Designing a nanobody against Cx9C motif-containing protein 4

The target was mitochondrial Cx9C motif-containing protein 4 from Hypocreomycetidae.

Target sequence: MDWRKGQKEDLKVNPPCHPRAFELTDCLTKNGYKEEKCQSVILSLYECCEAFYRSNGESAVSASCPKPDLLRLKLMRLREESCEPASTN

Starting nanobody, numbered sequentially rather than by an antibody scheme: QVQLQESGGGLVQAGGSLRLSCAASGRTFSIYIMGWFRQAPGKEREFVATVRFSRGIIVYADFVKGRFTLSRDNAKNMVYLQMNSLKPEDTAVYYCGASEMQFLLIDREYYDYWGQGTQVTVSS

Predicted structure:
């Protein structure tokens, strides 16, 4: 099973998205828990979590995922980091 | 709903020790992570130490350098922060935080539940 096909398989494991969360934990451990060094892995987890809530509703729970409001905030911030977020007022 | 209550803060001389406690109550069965953050005046709340309950994995901020030890009492949903060799720069309000996520993250935004804080003051 390849990584592209694994995104849908990630929703079927318990807790949903756990493989992406495990990869994030591994990245953070190797990088002194500096999130800026793990952005691609964080995005991969958040995309899985977005798919999880889209498929199951925002009342659903996965211990691998931020709550929906925080997830949306974090995804928005990741997009803004490709620009100058402090000057976008 | 989870409530967190810190205790154990106070005034101590540089080089001294304090032990902070945090008690969790309410729907604690969904809490996988508890930790300590601190906030000095004019600064952002910063990570100190956290534990993931299921594996007992503990992460400390770099500035701790072995001076603080996080421990827990599984039966009582308590975490403790033993602070030794205290320095004036450790002066802050110390907050207990808790998270329902099953993996360790240290950014304060991942912690949904917070206590009201306990003041630690280290005099030189």
């Amino acid at each position: 099973m390849d990584w592209r096909k694994g995104q849908k398989e990630d929703l079927k494991v318990n807790p949903p998205c756990h493989p992406r969360a495990f990869e994030l934990t591994d990245c953070l451990t190797k990088n002194g828990y500096k999130e800026e060094k793990c952005q691609s892995v964080i995005l991969s987890l958040y995309e899985c979590c977005e798919a999880f809530y889209r498929s199951n509703g925002e009342s659903a729970v996965s211990a691998s995922c931020p709550k929906p409001d925080l997830l949306r905030l974090k995804l928005m911030r990741l997009r803004e980091e490709s620009c100058e977020p402090a000057s976008t007022n | 709903q989870v409530q967190l209550q810190e205790s154990g803060g106070g005034l101590v001389q540089a080089g001294g020790s304090l032990r902070l406690s945090c008690a969790a109550s309410g729907r604690t069965f969904s809490i996988y992570i508890m930790g300590w953050f601190r906030q000095a005046p004019g600064k952002e709340r910063e990570f100190v130490a956290t534990v993931r309950f299921s594996r007992g994995i503990i992460v400390y901020a770099d500035f701790v350098k072995g001076r603080f030890t996080l421990s827990r009492d599984n039966a009582k949903n308590m975490v403790y922060l033993q602070m030794n060799s205290l320095k004036p720069e450790d002066t802050a309000v110390y907050y207990c935080g808790a998270s329902e996520m099953q993996f360790l993250l240290i950014d304060r935004e991942y912690y949904d539940y917070w206590g009201q804080g306990t003041q630690v003051t280290v005099s030189s």

Nothing was measured in a laboratory: every structure and outcome was predicted by computer.

Trial 1. Phe103Tyr and Tyr113Leu were made in the nanobody's CDR3. Between this variant and the starting design, neither was predicted to be the better binder, so the start remained the running best. Tyr103 kept phenylalanine's contacts with target Ala21, Leu24, Leu45 and Ser64, adding a hydrogen bond to the Ser64 backbone. Position 113 made no lasting contact either way, and binder Glu100 lost its salt bridge to target Lys67.

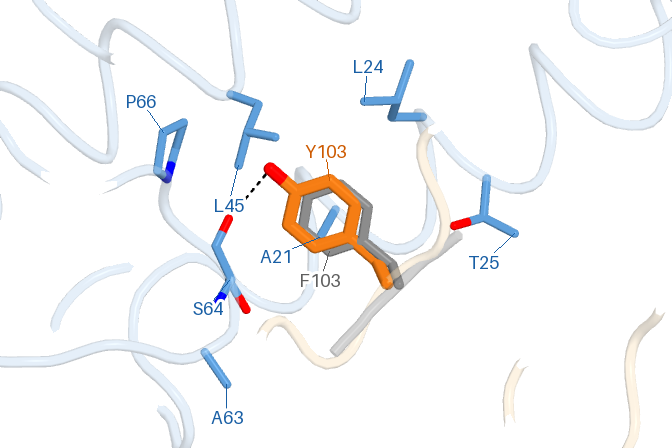
Phe103Tyr near target Ala21, Leu24, Leu45 and Ser64, with the old side chain gray, the new one orange and target residues blue. These views use one predicted model apiece and draw its polar contacts as dashes; the discussion ignores those that don't recur across predictions.

Trial 2. Phe103Lys, Ile106Pro and Asp112His were combined in CDR3. The complex was predicted to bind far less tightly than the running best and could not be modelled reliably. Phe103 had occupied a largely nonpolar patch, Ile106 had rested on target Tyr33, and Asp112 had paired with target Lys67. A charge in that patch, proline's backbone constraint or the missing acid could each have contributed.

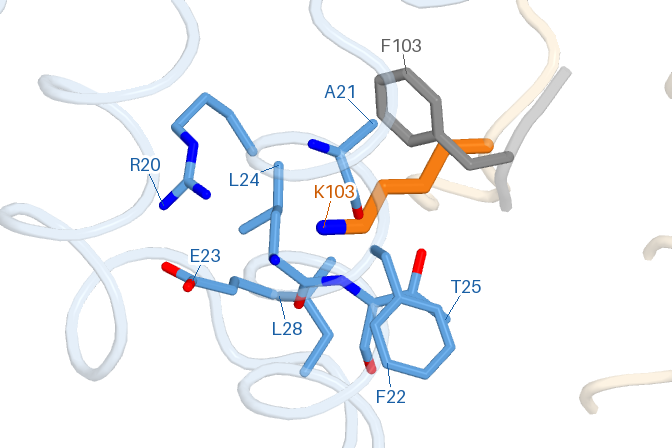
Phe103Lys overlaid on the earlier design's pose, near target Ala21, Leu24 and Thr25.

Trial 3. The Met101Phe variant, changed in CDR3, showed essentially unchanged predicted binding and was not kept. Methionine had lain against target Cys65 and Pro66, and the ring also reached Tyr46 and Ser64. Wider contact brought no evident benefit.

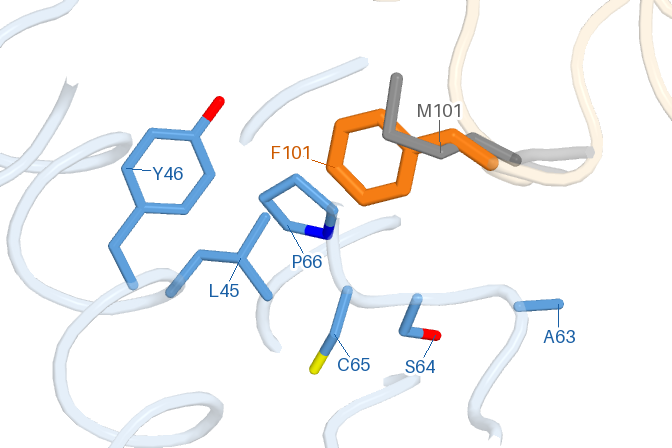
Met101Phe near target Tyr46, Ser64, Cys65 and Pro66.

Trial 4. Phe103Tyr was tested alone. In silico, its affinity was on par with the running best, which stayed in place. The ring met the same target residues as before, this time without the hydrogen bond to Ser64. The extra hydroxyl seemed tolerated but unrewarded.

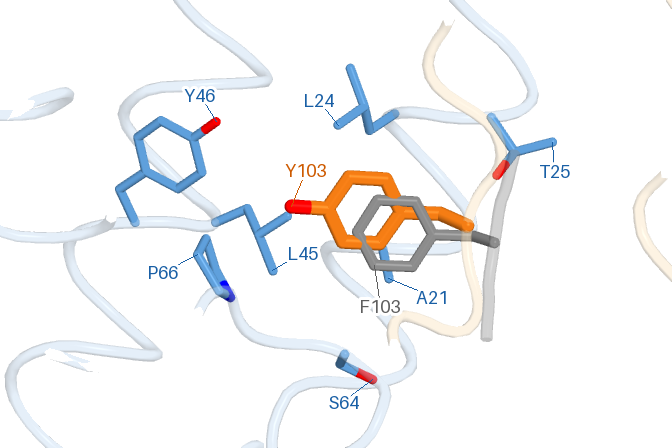
Phe103Tyr beside target Ala21, Leu24, Leu45 and Ser64.

Trial 5. Leu105Gln, Glu109Asn and Tyr110Val were combined in CDR3. Of the running best and this variant, the better predicted binder was the running best, and the variant's placement was uncertain. Leu105 had only grazed the target, but Glu109 had formed salt bridges with target Lys74 and Arg77. Tyr110 had hydrogen-bonded to target Tyr46 and lain against Leu70 and Lys74. Losing both a charge and a ring beside this helix was a plausible cause.

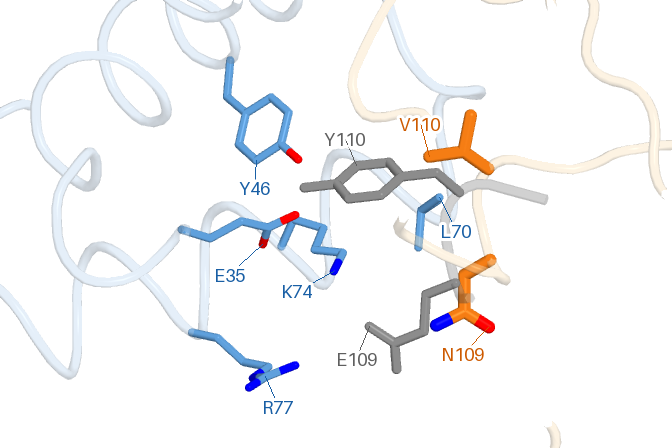
Tyr110Val and Glu109Asn near target Tyr46, Leu70, Lys74 and Arg77.

Trial 6. Phe53Leu in CDR2 was paired with Leu104Ile in CDR3. The complex was predicted to bind far more tightly, and this variant became the running best. Neither residue at 53 held a steady contact, and isoleucine at 104 leaned on target Tyr33 just as leucine had. The contacts did not explain the gain, and neither change could be credited alone.

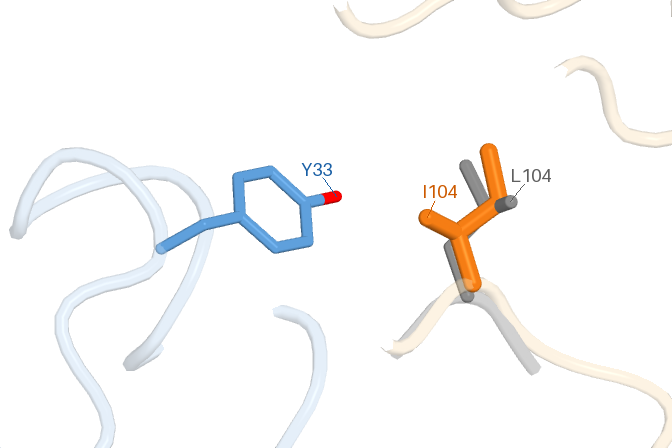
Leu104Ile beside target Tyr33.

Trial 7. The Phe103His and Tyr110Ser variant showed greatly reduced predicted binding and was discarded. Of phenylalanine's target partners, the more polar histidine kept only Leu24. Serine lost tyrosine's hydrogen bonds to target Glu35 and Tyr46 and merely brushed Leu70 and Lys74. Binder Glu109 also lost its salt bridge to target Lys74. Thinner packing at both sites probably contributed.

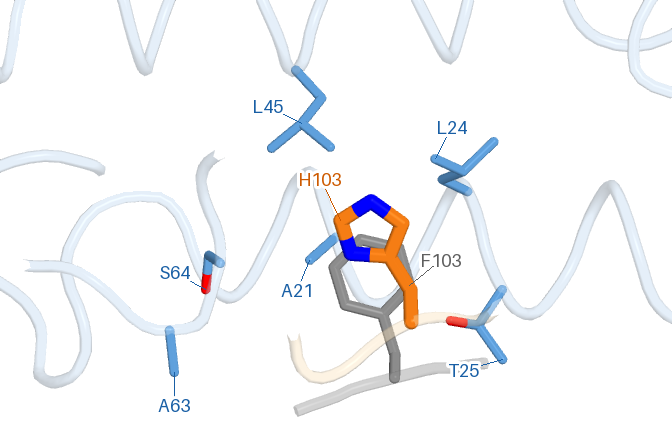
Phe103His near target Ala21, Leu24, Leu45 and Ser64.

Trial 8. Gln102Glu was made alone in CDR3. In silico, affinity improved, and the variant became the running best. Glutamine had rested on target Ala63, with a hydrogen bond between their backbones. Glutamate kept both interactions, added hydrogen bonds to target His18 and Ser64, and packed against Ser64. A carboxylate is a strong hydrogen-bond acceptor, which likely suited these neighboring donors.

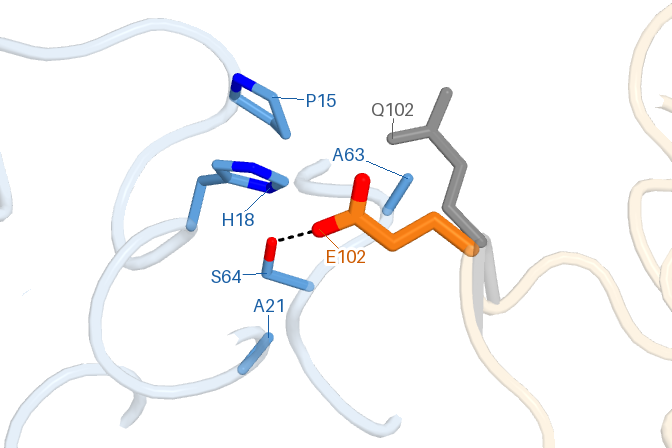
Gln102Glu near target His18, Ala63 and Ser64.

Trial 9. Glu102Ala, Asp107Val and Asp112Ser removed three CDR3 acids. Of the two designs, the running best was by far the better predicted binder, and no dependable arrangement emerged for the variant. Alanine could not supply Glu102's side-chain hydrogen bonds, while the aspartates had formed salt bridges with target Lys74 and Lys67, respectively. Those losses presumably outweighed any relief from Asp107's closeness to the like-charged target Glu35.

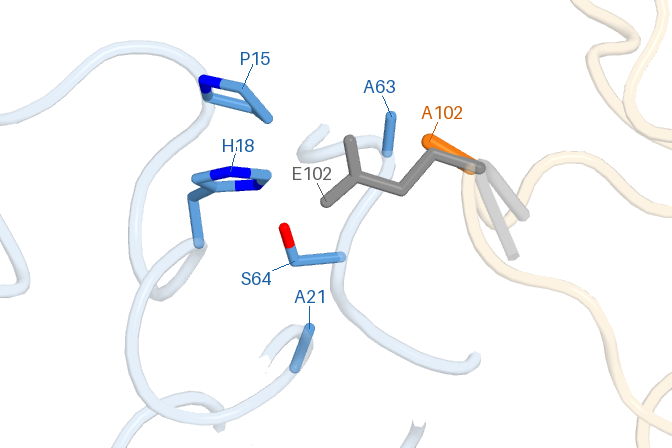
Glu102Ala near target His18, Ala63 and Ser64.

Trial 10. Glu102Tyr, Phe103Arg and Ile106Phe were combined. The complex was predicted to bind far less tightly than the running best, and its geometry was unresolved. The changes removed the carboxylate beside target His18, put a charge where phenylalanine had met target Ala21 and Leu24, and enlarged the side chain facing target Tyr33. As in trial 2, a basic residue at 103 was a suspect, though not an isolated one.

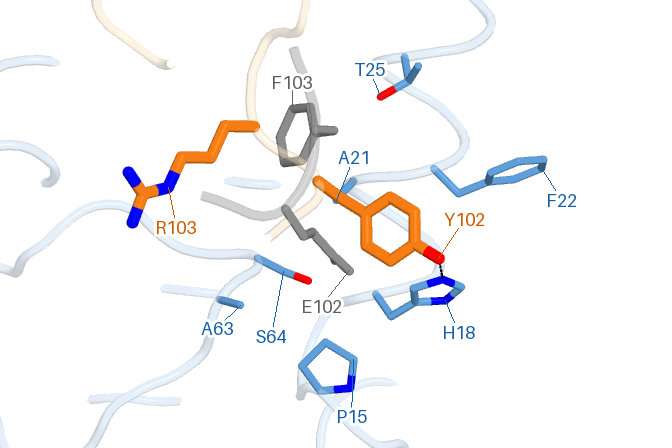
Glu102Tyr and Phe103Arg near target His18, Ala21, Ala63 and Ser64.

Trial 11. The Glu109Asp variant showed reduced predicted binding and was not kept. Aspartate still touched target Leu70 and paired with Lys74, but the salt bridge to Arg77 disappeared. The charge was the same, so glutamate's extra methylene was probably what let it reach both basic residues.

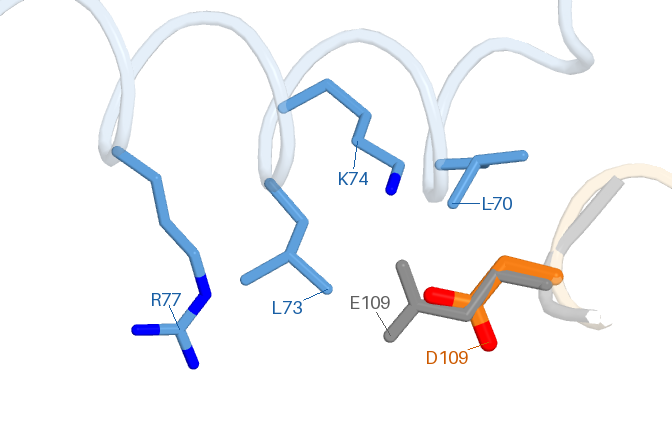
Glu109Asp near target Leu70, Lys74 and Arg77.

Trial 12. Glu100Trp was made alone in CDR3. In silico, affinity declined relative to the running best. The salt bridge to target Lys67 gave way to packing against Val61, Ser62 and Lys67, and binder Glu102 gained contact with target Pro15. An acid appeared to suit this site better than a bulky ring, although the same bridge had vanished without net cost in trial 1.

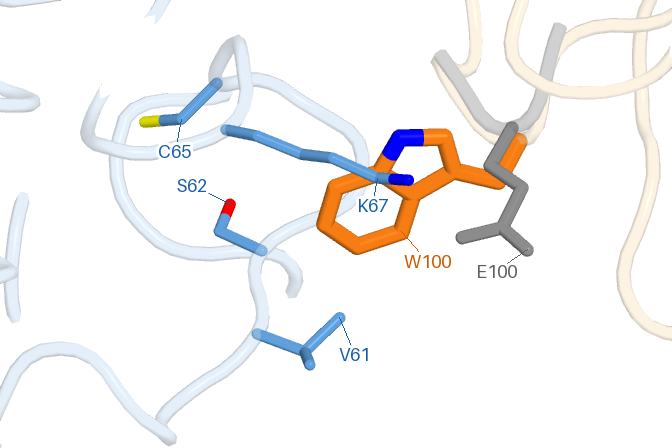
Glu100Trp near target Val61, Ser62 and Lys67.

Trial 13. Met101Phe was tested again, now alongside the changes kept from trials 6 and 8. Of the running best and this variant, the running best was much the better predicted binder. Where methionine had met target Cys65 and Pro66, the ring met Ser64 and Cys65, and binder Phe103 picked up target Thr25. The loop may have settled differently, but these small shifts hardly explained why a change that was neutral in trial 3 now cost so much.

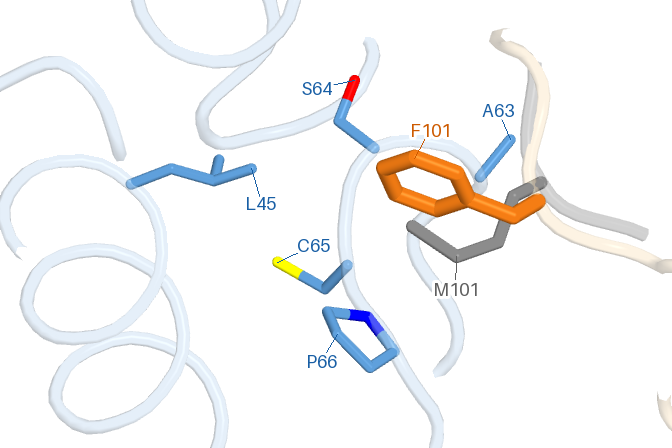
Met101Phe near target Ser64, Cys65 and Pro66.

Trial 14. Met101Phe was combined with Phe103Val and Leu105Met. The complex was predicted to bind more tightly, and all three changes entered the running best. Phe101 now covered target Leu45, Ser64, Cys65 and Pro66, while Val103 kept Ala21 and Leu24 but gave up Ser64. Met105 settled against target Leu28 and Glu35, which leucine had only skimmed. Binder Tyr110 gained packing with target Tyr46, and binder Asp112 lost its salt bridge to target Lys67. Since Met101Phe alone had hurt, its companions evidently mattered. The smaller valine may have made room for the ring, though it was not tested separately from Met105.

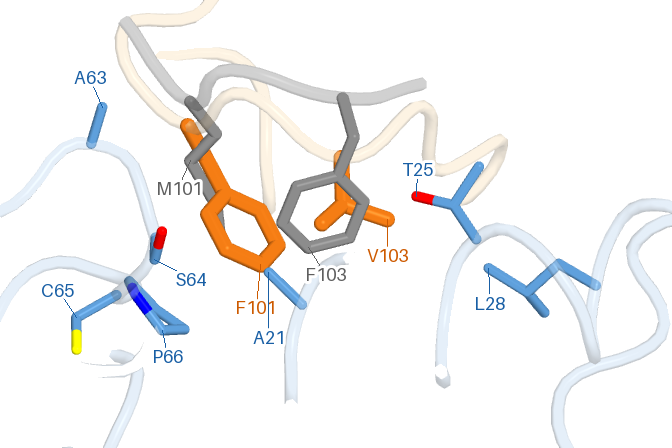
Met101Phe and Phe103Val near target Ala21, Ser64, Cys65 and Pro66.

Trial 15. The Glu100Trp and Asp107Tyr variant showed reduced predicted binding and was set aside. Tryptophan again traded a salt bridge for packing, here on target Val61 and Lys67. Tyr107 removed the like-charge pairing with target Glu35, touching that residue and hydrogen-bonding to its backbone, but surrendered the bridge to Lys74. Binder Glu109 gained contact with target Leu70, while binder Tyr110 lost its packing on target Tyr46. Glu100Trp had already hurt alone, so the effect of Asp107Tyr remained unclear.

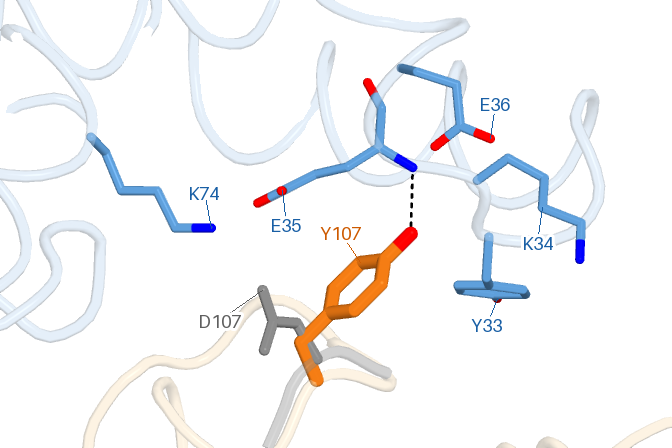
Asp107Tyr near target Tyr33, Glu35 and Lys74.

Trial 16. Tyr32Ser in CDR1, Val59Thr in CDR2 and Phe101Leu in CDR3 were combined. In silico, affinity declined sharply relative to the running best. Serine scarcely reached target Ala63, where tyrosine had rested, and leucine kept the target's Ser64 to Pro66 stretch but lost Leu45. Threonine retained valine's contact with target Tyr33 and added a hydrogen bond, and binder Glu109 gained target Leu70. These additions apparently could not make up for the two lost rings.

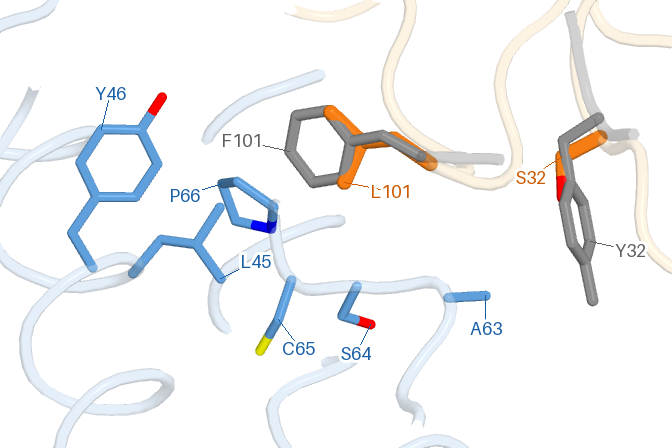
Phe101Leu and Tyr32Ser near target Leu45, Ala63, Ser64 and Pro66.

Trial 17. Glu102Tyr, Ile106Val and Tyr110Lys were combined. Between this variant and the running best, the better predicted binder was the running best, by a wide margin. Tyr102 hydrogen-bonded to target His18 and packed more broadly, including on Ala21, but lost the hydrogen bond to Ser64. The shorter Val106 only brushed target Tyr33 and Glu35. Lys110 formed a salt bridge with target Glu35, but sat near the like-charged Lys74 and lost tyrosine's hydrogen bond and packing. Binder Met105 gained target Leu24 and Ile42. Every replacement of Tyr110 had accompanied a predicted decline, which suggested that it mattered, although it was never changed alone.

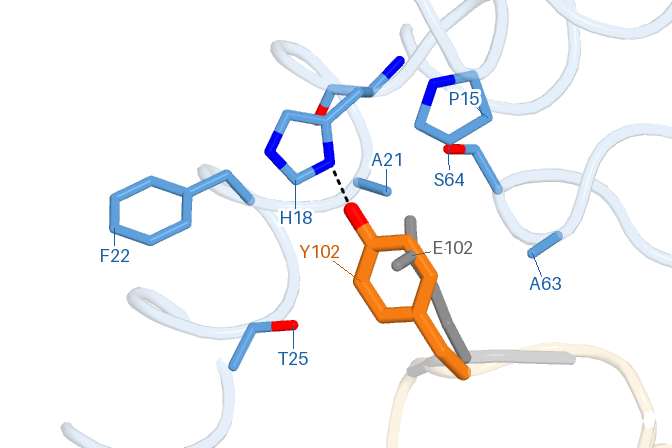
Glu102Tyr near target His18, Ala21, Ala63 and Ser64.

The overall best was the design from trial 14, carrying Phe53Leu, Met101Phe, Gln102Glu, Phe103Val, Leu104Ile and Leu105Met. Its interface was modelled with confidence, and it was predicted to bind far better than the start.

Final sequence: QVQLQESGGGLVQAGGSLRLSCAASGRTFSIYIMGWFRQAPGKEREFVATVRLSRGIIVYADFVKGRFTLSRDNAKNMVYLQMNSLKPEDTAVYYCGASEFEVIMIDREYYDYWGQGTQVTVSS

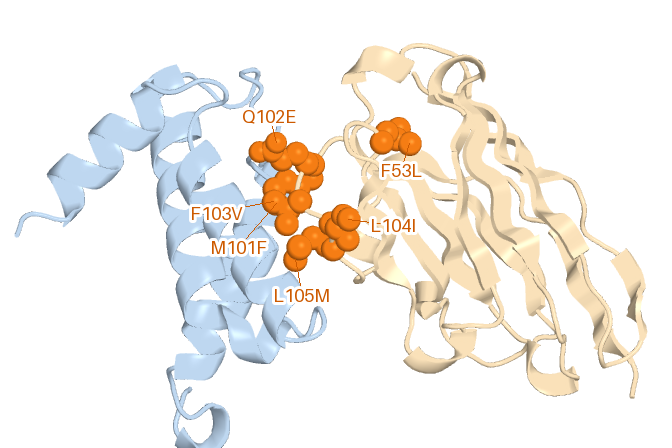
The final complex, with the target pale blue, the binder pale orange and side chains that differ from the start as orange spheres.

The predictions favored an interface carried mainly by CDR3, with nonpolar packing flanked by acids. Single changes gave the clearest preferences: glutamate at binder position 102 to accept hydrogen bonds from target His18 and Ser64, glutamate at 109 to reach target Lys74 and Arg77, and glutamate over tryptophan at 100, beside target Lys67.

Evidence from combined changes favored Phe101 over target Leu45 and the Ser64 to Pro66 loop, but only in company with Val103 against target Ala21 and Leu24 and Met105 against target Leu28. The best design also covered target Tyr33 with its own Val59, Ile104 and Ile106, and held Leu53, which had arrived with Ile104 in a large, unexplained gain. It kept Tyr110 against target Tyr46, Leu70 and Lys74, Tyr32 against target Ala63, and Asp107 paired with target Lys74.

The predictions disfavored shortening Glu109, stripping several acids at once, and combinations that put lysine, arginine or histidine at 103 or replaced Tyr110. Extra contacts alone did not ensure better predicted binding, and the value of a side chain could depend on the rest of the binder.